# Minibinder variants against GlvB

The target is the PTS EIIB type-1 domain of phosphotransferase enzyme IIB component GlvB from *Shigella flexneri*.

Target sequence: LDQAAGILQALGGVGNISSINNCATRLRIALHDMSQTLDDEVFKKLGAHGVFRSGDAIQVIIGLHVSQLREQLDSLINSHQSA

Starting binder sequence: SDKYVRKARAILNKAVELKNNGEIDDEEIANLLVDALVIIGKSKDEKEKKQLINKIKKEAKGASPRKARAVIELANAPKITLALIEKAIDVIQN

Structure prediction before any mutation:
């Protein structure tokens, strides 16, 4: 949960996220403004193995537990919108 | 064992499992192999690292020639740098 909250903040917060998906090992996130993301080292301290940016998309290599992390991110985003 | 070796091996084993089950396409196999290389590149256990990289290269040969080449080129690099990883990801996805 702390990992998910930290990643959400590193992405520029809920308002900066257009969509979140995952593959088997990576988060795949579309952003409104890539410049609002924090440095790669912030993601790496949060447990990411790599961060890759292309256009409005960012990919974060998490590993095989990525689905659980994506669910935690979804929960935080939904909680923010419901509050 | 080394946590990076364990994590990278788990990803490789998952790629093999999904391939054998027919549950994964060529692009996603290549993506898993790249991610295994990224993680194993952090290991200081050079013997296990070399062994696992060789297994990753073997599995990559089952992908399309272009994607296989991208994975193998990354695997053969003296150091797995961010620039090489980005190049491989770009080739696999485009």
């Amino acid at each position: 949960l702390d990992q998910a909250a930290g990643i959400l903040q590193a992405l520029g917060g809920v308002g900066n996220i257009s969509s979140i998906n995952n593959c088997a090992t990576r988060l795949r996130i579309a952003l409104h403004d890539m410049s609002q993301t924090l440095d790669d080292e912030v993601f790496k301290k949060l447990g990411a193995h790599g961060v890759f940016r292309s256009g409005d998309a960012i990919q974060v290599i998490i590993g095989l537990h990525v689905s659980q992390l994506r669910e935690q991110l979804d929960s935080l985003i939904n909680s923010h919108q419901s509050a | 064992s080394d946590k990076y070796v364990r994590k990278a091996r788990a990803i490789l084993n998952k790629a093999v499992e999904l391939k054998n089950n027919g549950e994964i396409d060529d692009e996603e196999i290549a993506n898993l192999l790249v991610d295994a290389l990224v993680i194993i590149g952090k290991s200081k256990d050079e013997k296990e690292k070399k062994q696992l990289i060789n297994k990753i290269k073997k599995e990559a040969k089952g992908a399309s020639p272009r994607k296989a080449r991208a994975v193998i080129e990354l695997a053969n690099a003296p150091k797995i740098t961010l620039a090489l990883i980005e190049k491989a990801i770009d080739v696999i996805q485009n």

All structures and outcomes here are computed predictions, plausible but unverified by experiment.

## Candidate 1: K7E+E86K

Binder Lys7, in helix 1, only grazes target His49, while Glu86, in helix 5, rests against target Phe52. Would K7E+E86K be a gain or a loss for binding?

Prediction: A gain, and both edits are carried forward. Glu7 hydrogen-bonds to and lies against His49, and Lys86 stays on Phe52, although binder Val38 loses touch with target Ile61. The new bond may help, but neither edit is tested alone.

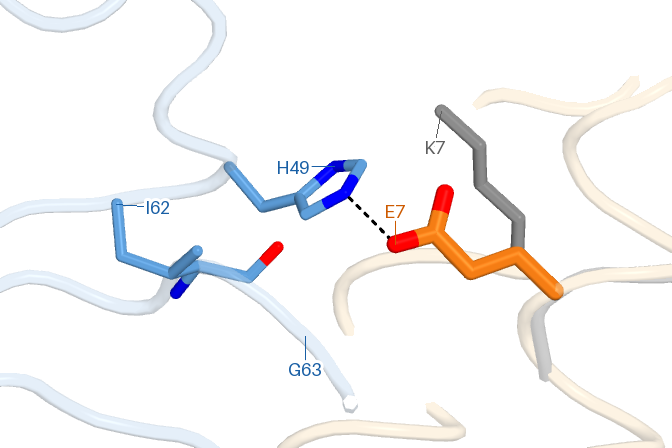
K7E near target His49, with the old side chain gray, the new one orange and target residues blue. These views use one predicted model apiece and draw its polar contacts as dashes; the text follows the consensus of the predictions, so the two can differ.

## Candidate 2: Q93E

Binder Gln93, in helix 5, hydrogen-bonds to target Gln59. Could Q93E give the binder a tighter hold?

Prediction: Yes, a tighter hold, so the edit joins the best design so far. Glu93 keeps that bond and adds salt bridges to target Arg26 and Arg28. A similarly sized side chain now carries a negative charge, which probably suits these positive neighbors.

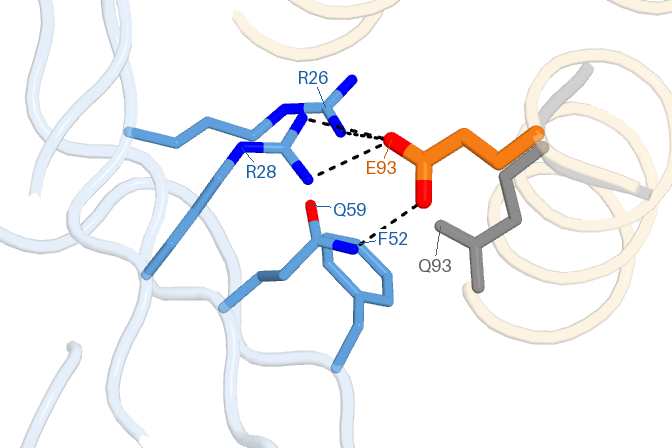
Q93E beside target Arg26, Arg28 and Gln59.

## Candidate 3: K42E

Binder Lys42, in helix 2, leans on target His49 and hydrogen-bonds to its backbone and side chain. If you tried K42E, what outcome for binding would you anticipate?

Prediction: Essentially no change, so Lys42 stays. Glu42 keeps only the side-chain bond. Elsewhere, binder Leu82 touches target Asp40, and binder Lys86 forms a salt bridge with it but nears the like-charged target Arg53. These shifts may cancel.

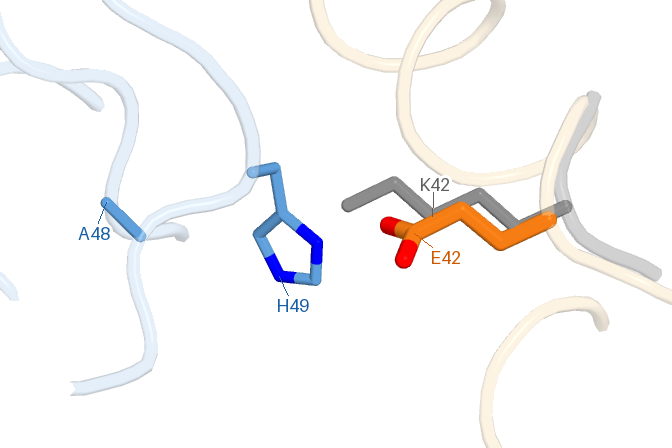
K42E beside target Ala48 and His49.

## Candidate 4: K19F+L32M

Binder Lys19, in helix 1, has no lasting target contact, while Leu32, in helix 2, sits against target loop residues Ala24 and Thr25. Would binding gain or lose from K19F+L32M?

Prediction: A gain, and both edits are kept. Phe19 likewise makes no lasting contact, and Met32 touches the same pair. Flexible methionine might fit the loop better, but the contacts neither explain the gain nor show which edit matters.

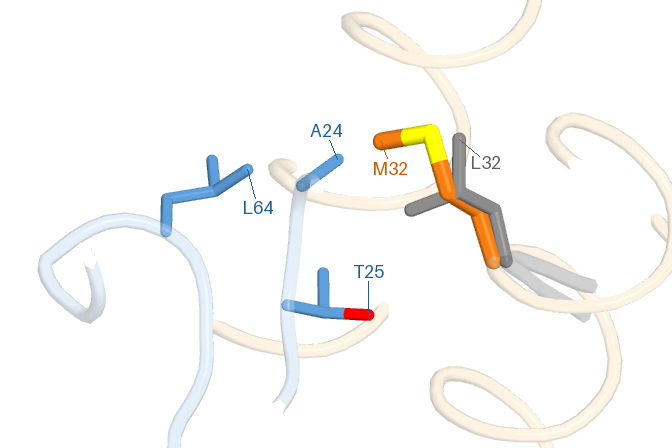
L32M near target Ala24, Thr25 and Leu64.

## Candidate 5: E7N+D35T

Binder Glu7 touches and hydrogen-bonds to target His49. Asp35, in helix 2, nestles against target Thr25, Arg26 and Ile61, with a hydrogen bond to the threonine and a salt bridge to the arginine. Could E7N+D35T tighten the binder's hold?

Prediction: No, a far looser hold, and the pair is dropped. Asn7 and Thr35 keep those hydrogen bonds, but the salt bridge disappears, as do binder Asn31's hydrogen bonds to Arg26. Removing the charge beside Arg26 is a likely cause, though E7N may contribute.

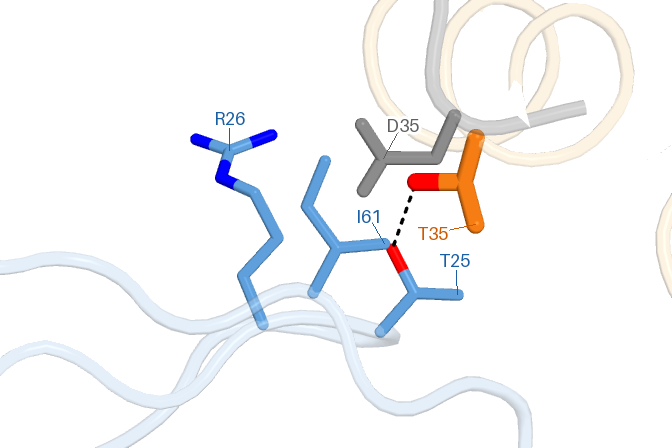
D35T among target Thr25, Arg26 and Ile61.

## Candidate 6: I29F

Binder Ile29, in helix 2, makes no consistent contact with the target. What would you anticipate for binding if you tried I29F?

Prediction: Essentially no change, so Ile29 remains. Binder Glu28 now touches target Cys23, but Phe29 stays out of the interface, which probably explains why the ring adds little.

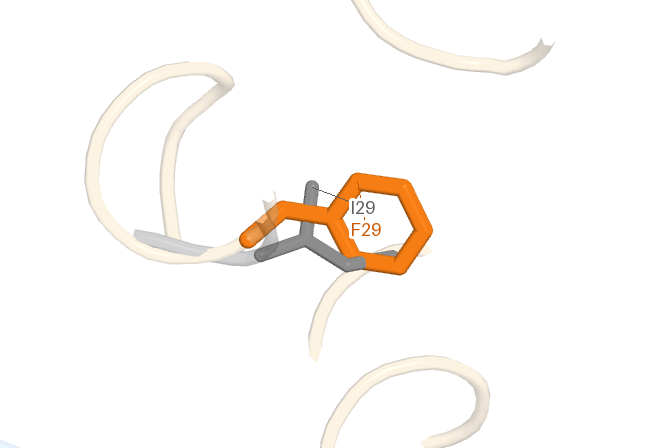
I29F, with no target residue close enough to be drawn.

## Candidate 7: V38Y+K42Y

In the best design so far, Val38 in helix 2 touches target His49 and Ile61, and binder Lys42 bonds to His49. Would V38Y+K42Y be a gain or a loss for binding?

Prediction: A loss, and neither edit is kept. Both tyrosines hydrogen-bond to the His49 backbone, and Tyr38 also reaches target Gly50 and Phe52. However, position 42 gives up its other His49 contacts, and binder Asp35 no longer presses against target Thr25. Two large rings may crowd this patch.

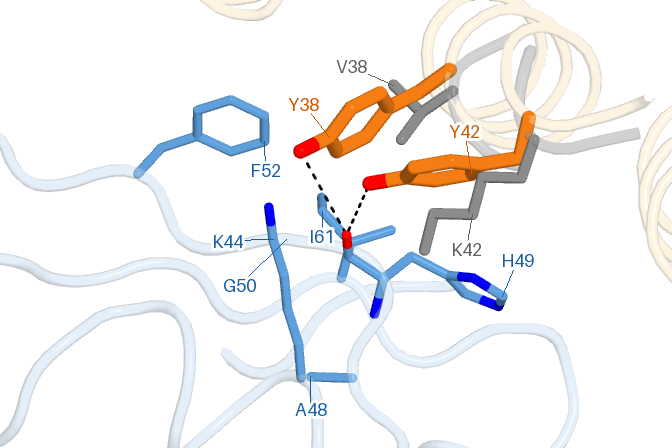
V38Y+K42Y near target His49, Gly50, Phe52 and Ile61.

## Candidate 8: I11Y+N31Y

Binder Ile11, in helix 1, lies against target Thr25 and Leu64, while Asn31, in helix 2, hydrogen-bonds to target Arg26. Could I11Y+N31Y give a tighter hold on the target?

Prediction: No, a much looser hold, and both edits are discarded. The model cannot place this binder reliably, so there are no new contacts to interpret. Either tyrosine could be too bulky for its site.

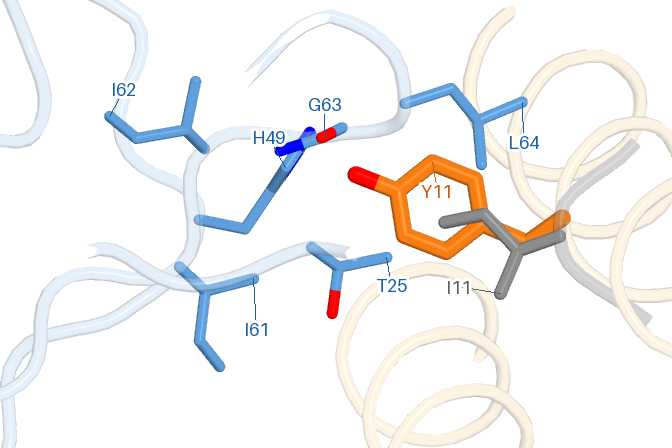
I11Y near target Thr25, Ile61 and Leu64.

## Candidate 9: N31D+K86Q

Binder Asn31 bonds to target Arg26 through both backbone and side chain, and Lys86 rests on target Phe52. If you tried N31D+K86Q, how would you expect binding to fare?

Prediction: About the same, so neither edit is adopted. Asp31 keeps the backbone bond and forms salt bridges with target Arg26 and Arg28, while Gln86 still touches Phe52. Binder Glu7 and Lys42 lose some contact with target His49, possibly offsetting the bridges.

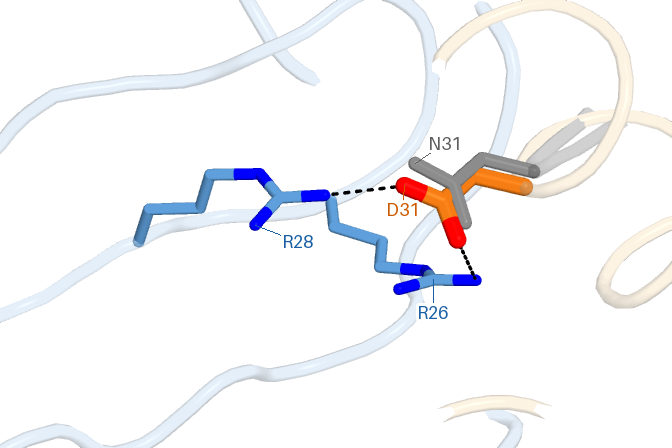
N31D beside target Arg26 and Arg28.

## Candidate 10: I85V

Binder Ile85, in helix 5, leans on target Phe52. Would I85V mean a gain or a loss for binding?

Prediction: Neither one, and Ile85 stays. Val85 still reaches the ring, suggesting that a smaller hydrophobic side chain suffices. Elsewhere, binder Glu7 sits less snugly on target His49.

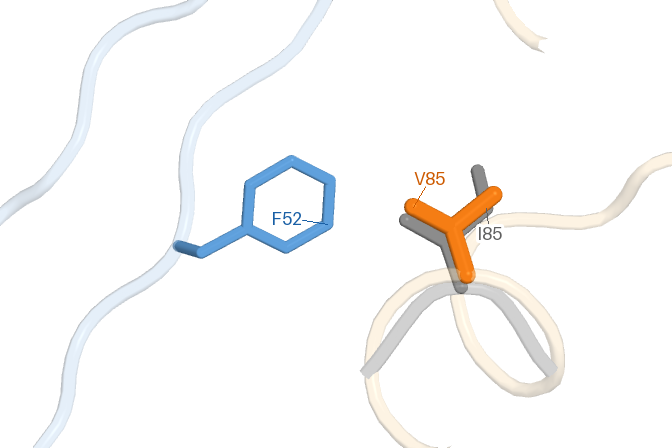
I85V beside target Phe52.

## Candidate 11: V38L

Binder Val38 meets target strand residues His49 and Ile61. Could V38L strengthen the hold?

Prediction: No, the hold stays similar, and Val38 is retained. Leu38 touches the same residues, while binder Lys42 loses some contact with His49 and binder Asp35 with target Thr25. The extra bulk seems tolerable but brings no net benefit.

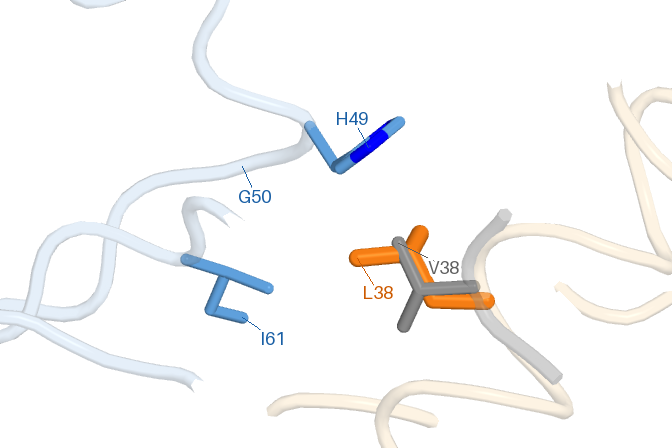
V38L near target His49, Gly50 and Ile61.

## Candidate 12: N31W+V38Y

Binder Asn31 hydrogen-bonds to target Arg26, and Val38 contacts target His49 and Ile61. What outcome for binding would you anticipate from N31W+V38Y?

Prediction: A large decline, so the pair is set aside. Trp31 lies against target Cys23, Arg26 and Arg28 without asparagine's hydrogen bonds. Tyr38 bonds to the His49 backbone, but binder Asp35 and Lys42 lose contacts. Every candidate with a ring at 31 or 38 fares worse, suggesting crowding, though none isolates either position.

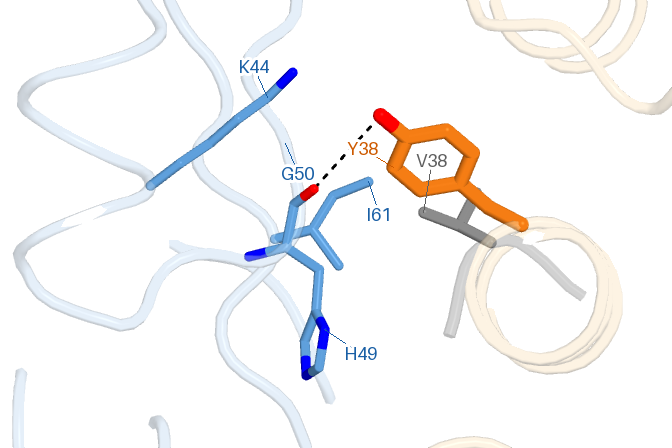
V38Y near target His49, Gly50 and Ile61.

## Candidate 13: N31D+K42E

Binder Asn31 and Lys42 hydrogen-bond to target Arg26 and His49, respectively. Would N31D+K42E be a gain or a loss for binding?

Prediction: Neither one, and the best design so far stands. Asp31 again forms salt bridges with target Arg26 and Arg28, while Glu42 has no stable contact. Since K42E alone is also neutral, these extra bridges appear to add little.

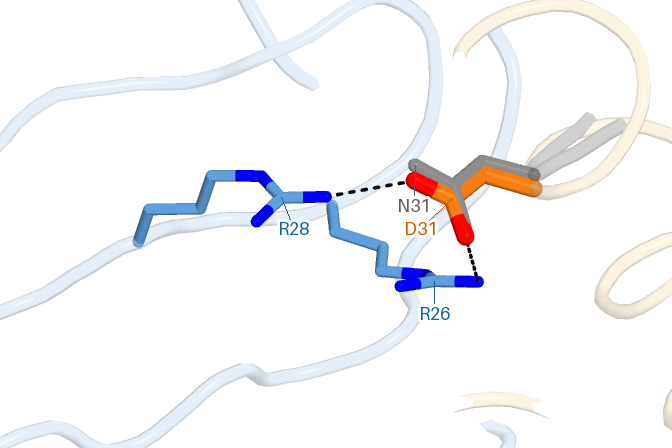
N31D next to target Arg26 and Arg28.

## Candidate 14: V34Y+D35I

Binder Val34, in helix 2, just brushes target Arg26, while Asp35 forms a salt bridge with it and hydrogen-bonds to target Thr25. Could V34Y+D35I give a tighter hold?

Prediction: No, a far looser hold, and neither edit is carried forward. Tyr34 reaches target Phe52, and Ile35 touches the same neighbors as aspartate but makes neither polar link. Binder Asn31 also loses its hydrogen bonds to Arg26. As in candidate 5, losing Asp35 is the likely problem, though a second edit is again involved.

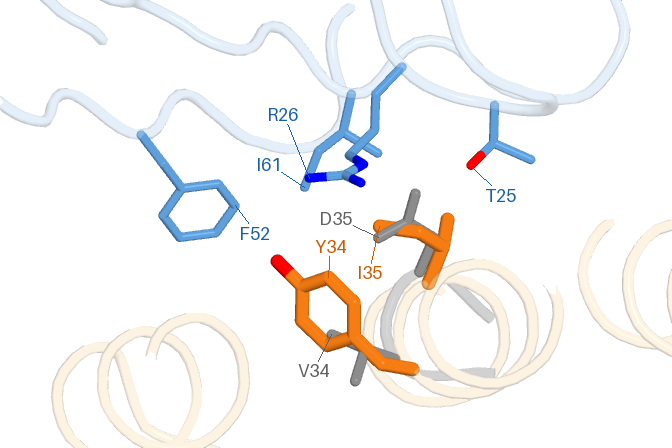
V34Y+D35I among target Thr25, Arg26, Phe52 and Ile61.

## The final design: K7E+K19F+L32M+E86K+Q93E

Candidate 4 is the best overall. It is predicted to bind far better than the start, with a confidently modelled interface.

Final binder sequence: SDKYVREARAILNKAVELFNNGEIDDEEIANMLVDALVIIGKSKDEKEKKQLINKIKKEAKGASPRKARAVIELANAPKITLALIKKAIDVIEN

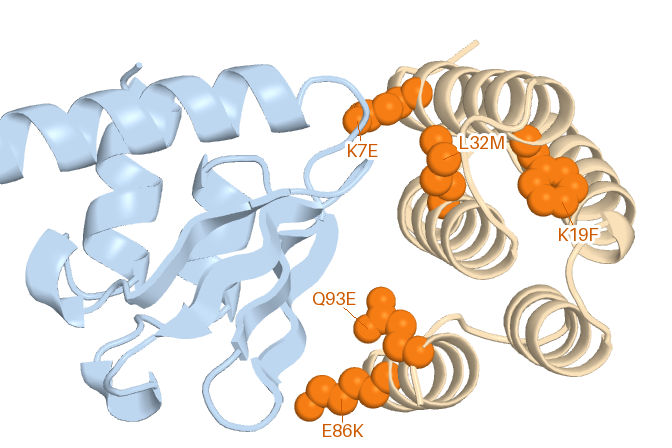
The final complex, with the target pale blue, the binder pale orange and side chains that differ from the start as orange spheres.

The predictions favor acidic side chains facing target Arg26 and Arg28. Binder Glu93 is the only gain traced to a single edit, and both candidates lacking Asp35 fare far worse. Binder position 31 suits a small polar residue, either asparagine or aspartate.

Around these polar links, the favored binder uses nonaromatic hydrophobic residues: Ile11 and Met32 against the target's loops, Val38 and Ile39 on target His49, and Leu82, Ile85 and Ile89 on target Phe52. Binder Glu7 adds a hydrogen bond to His49, while positions 29, 42, 85 and 86 tolerate some change.

The predictions argue against replacing Asp35 or putting aromatic rings at binder positions 31 and 38, and less clearly at 11, 34 and 42, although all these warnings come from paired edits.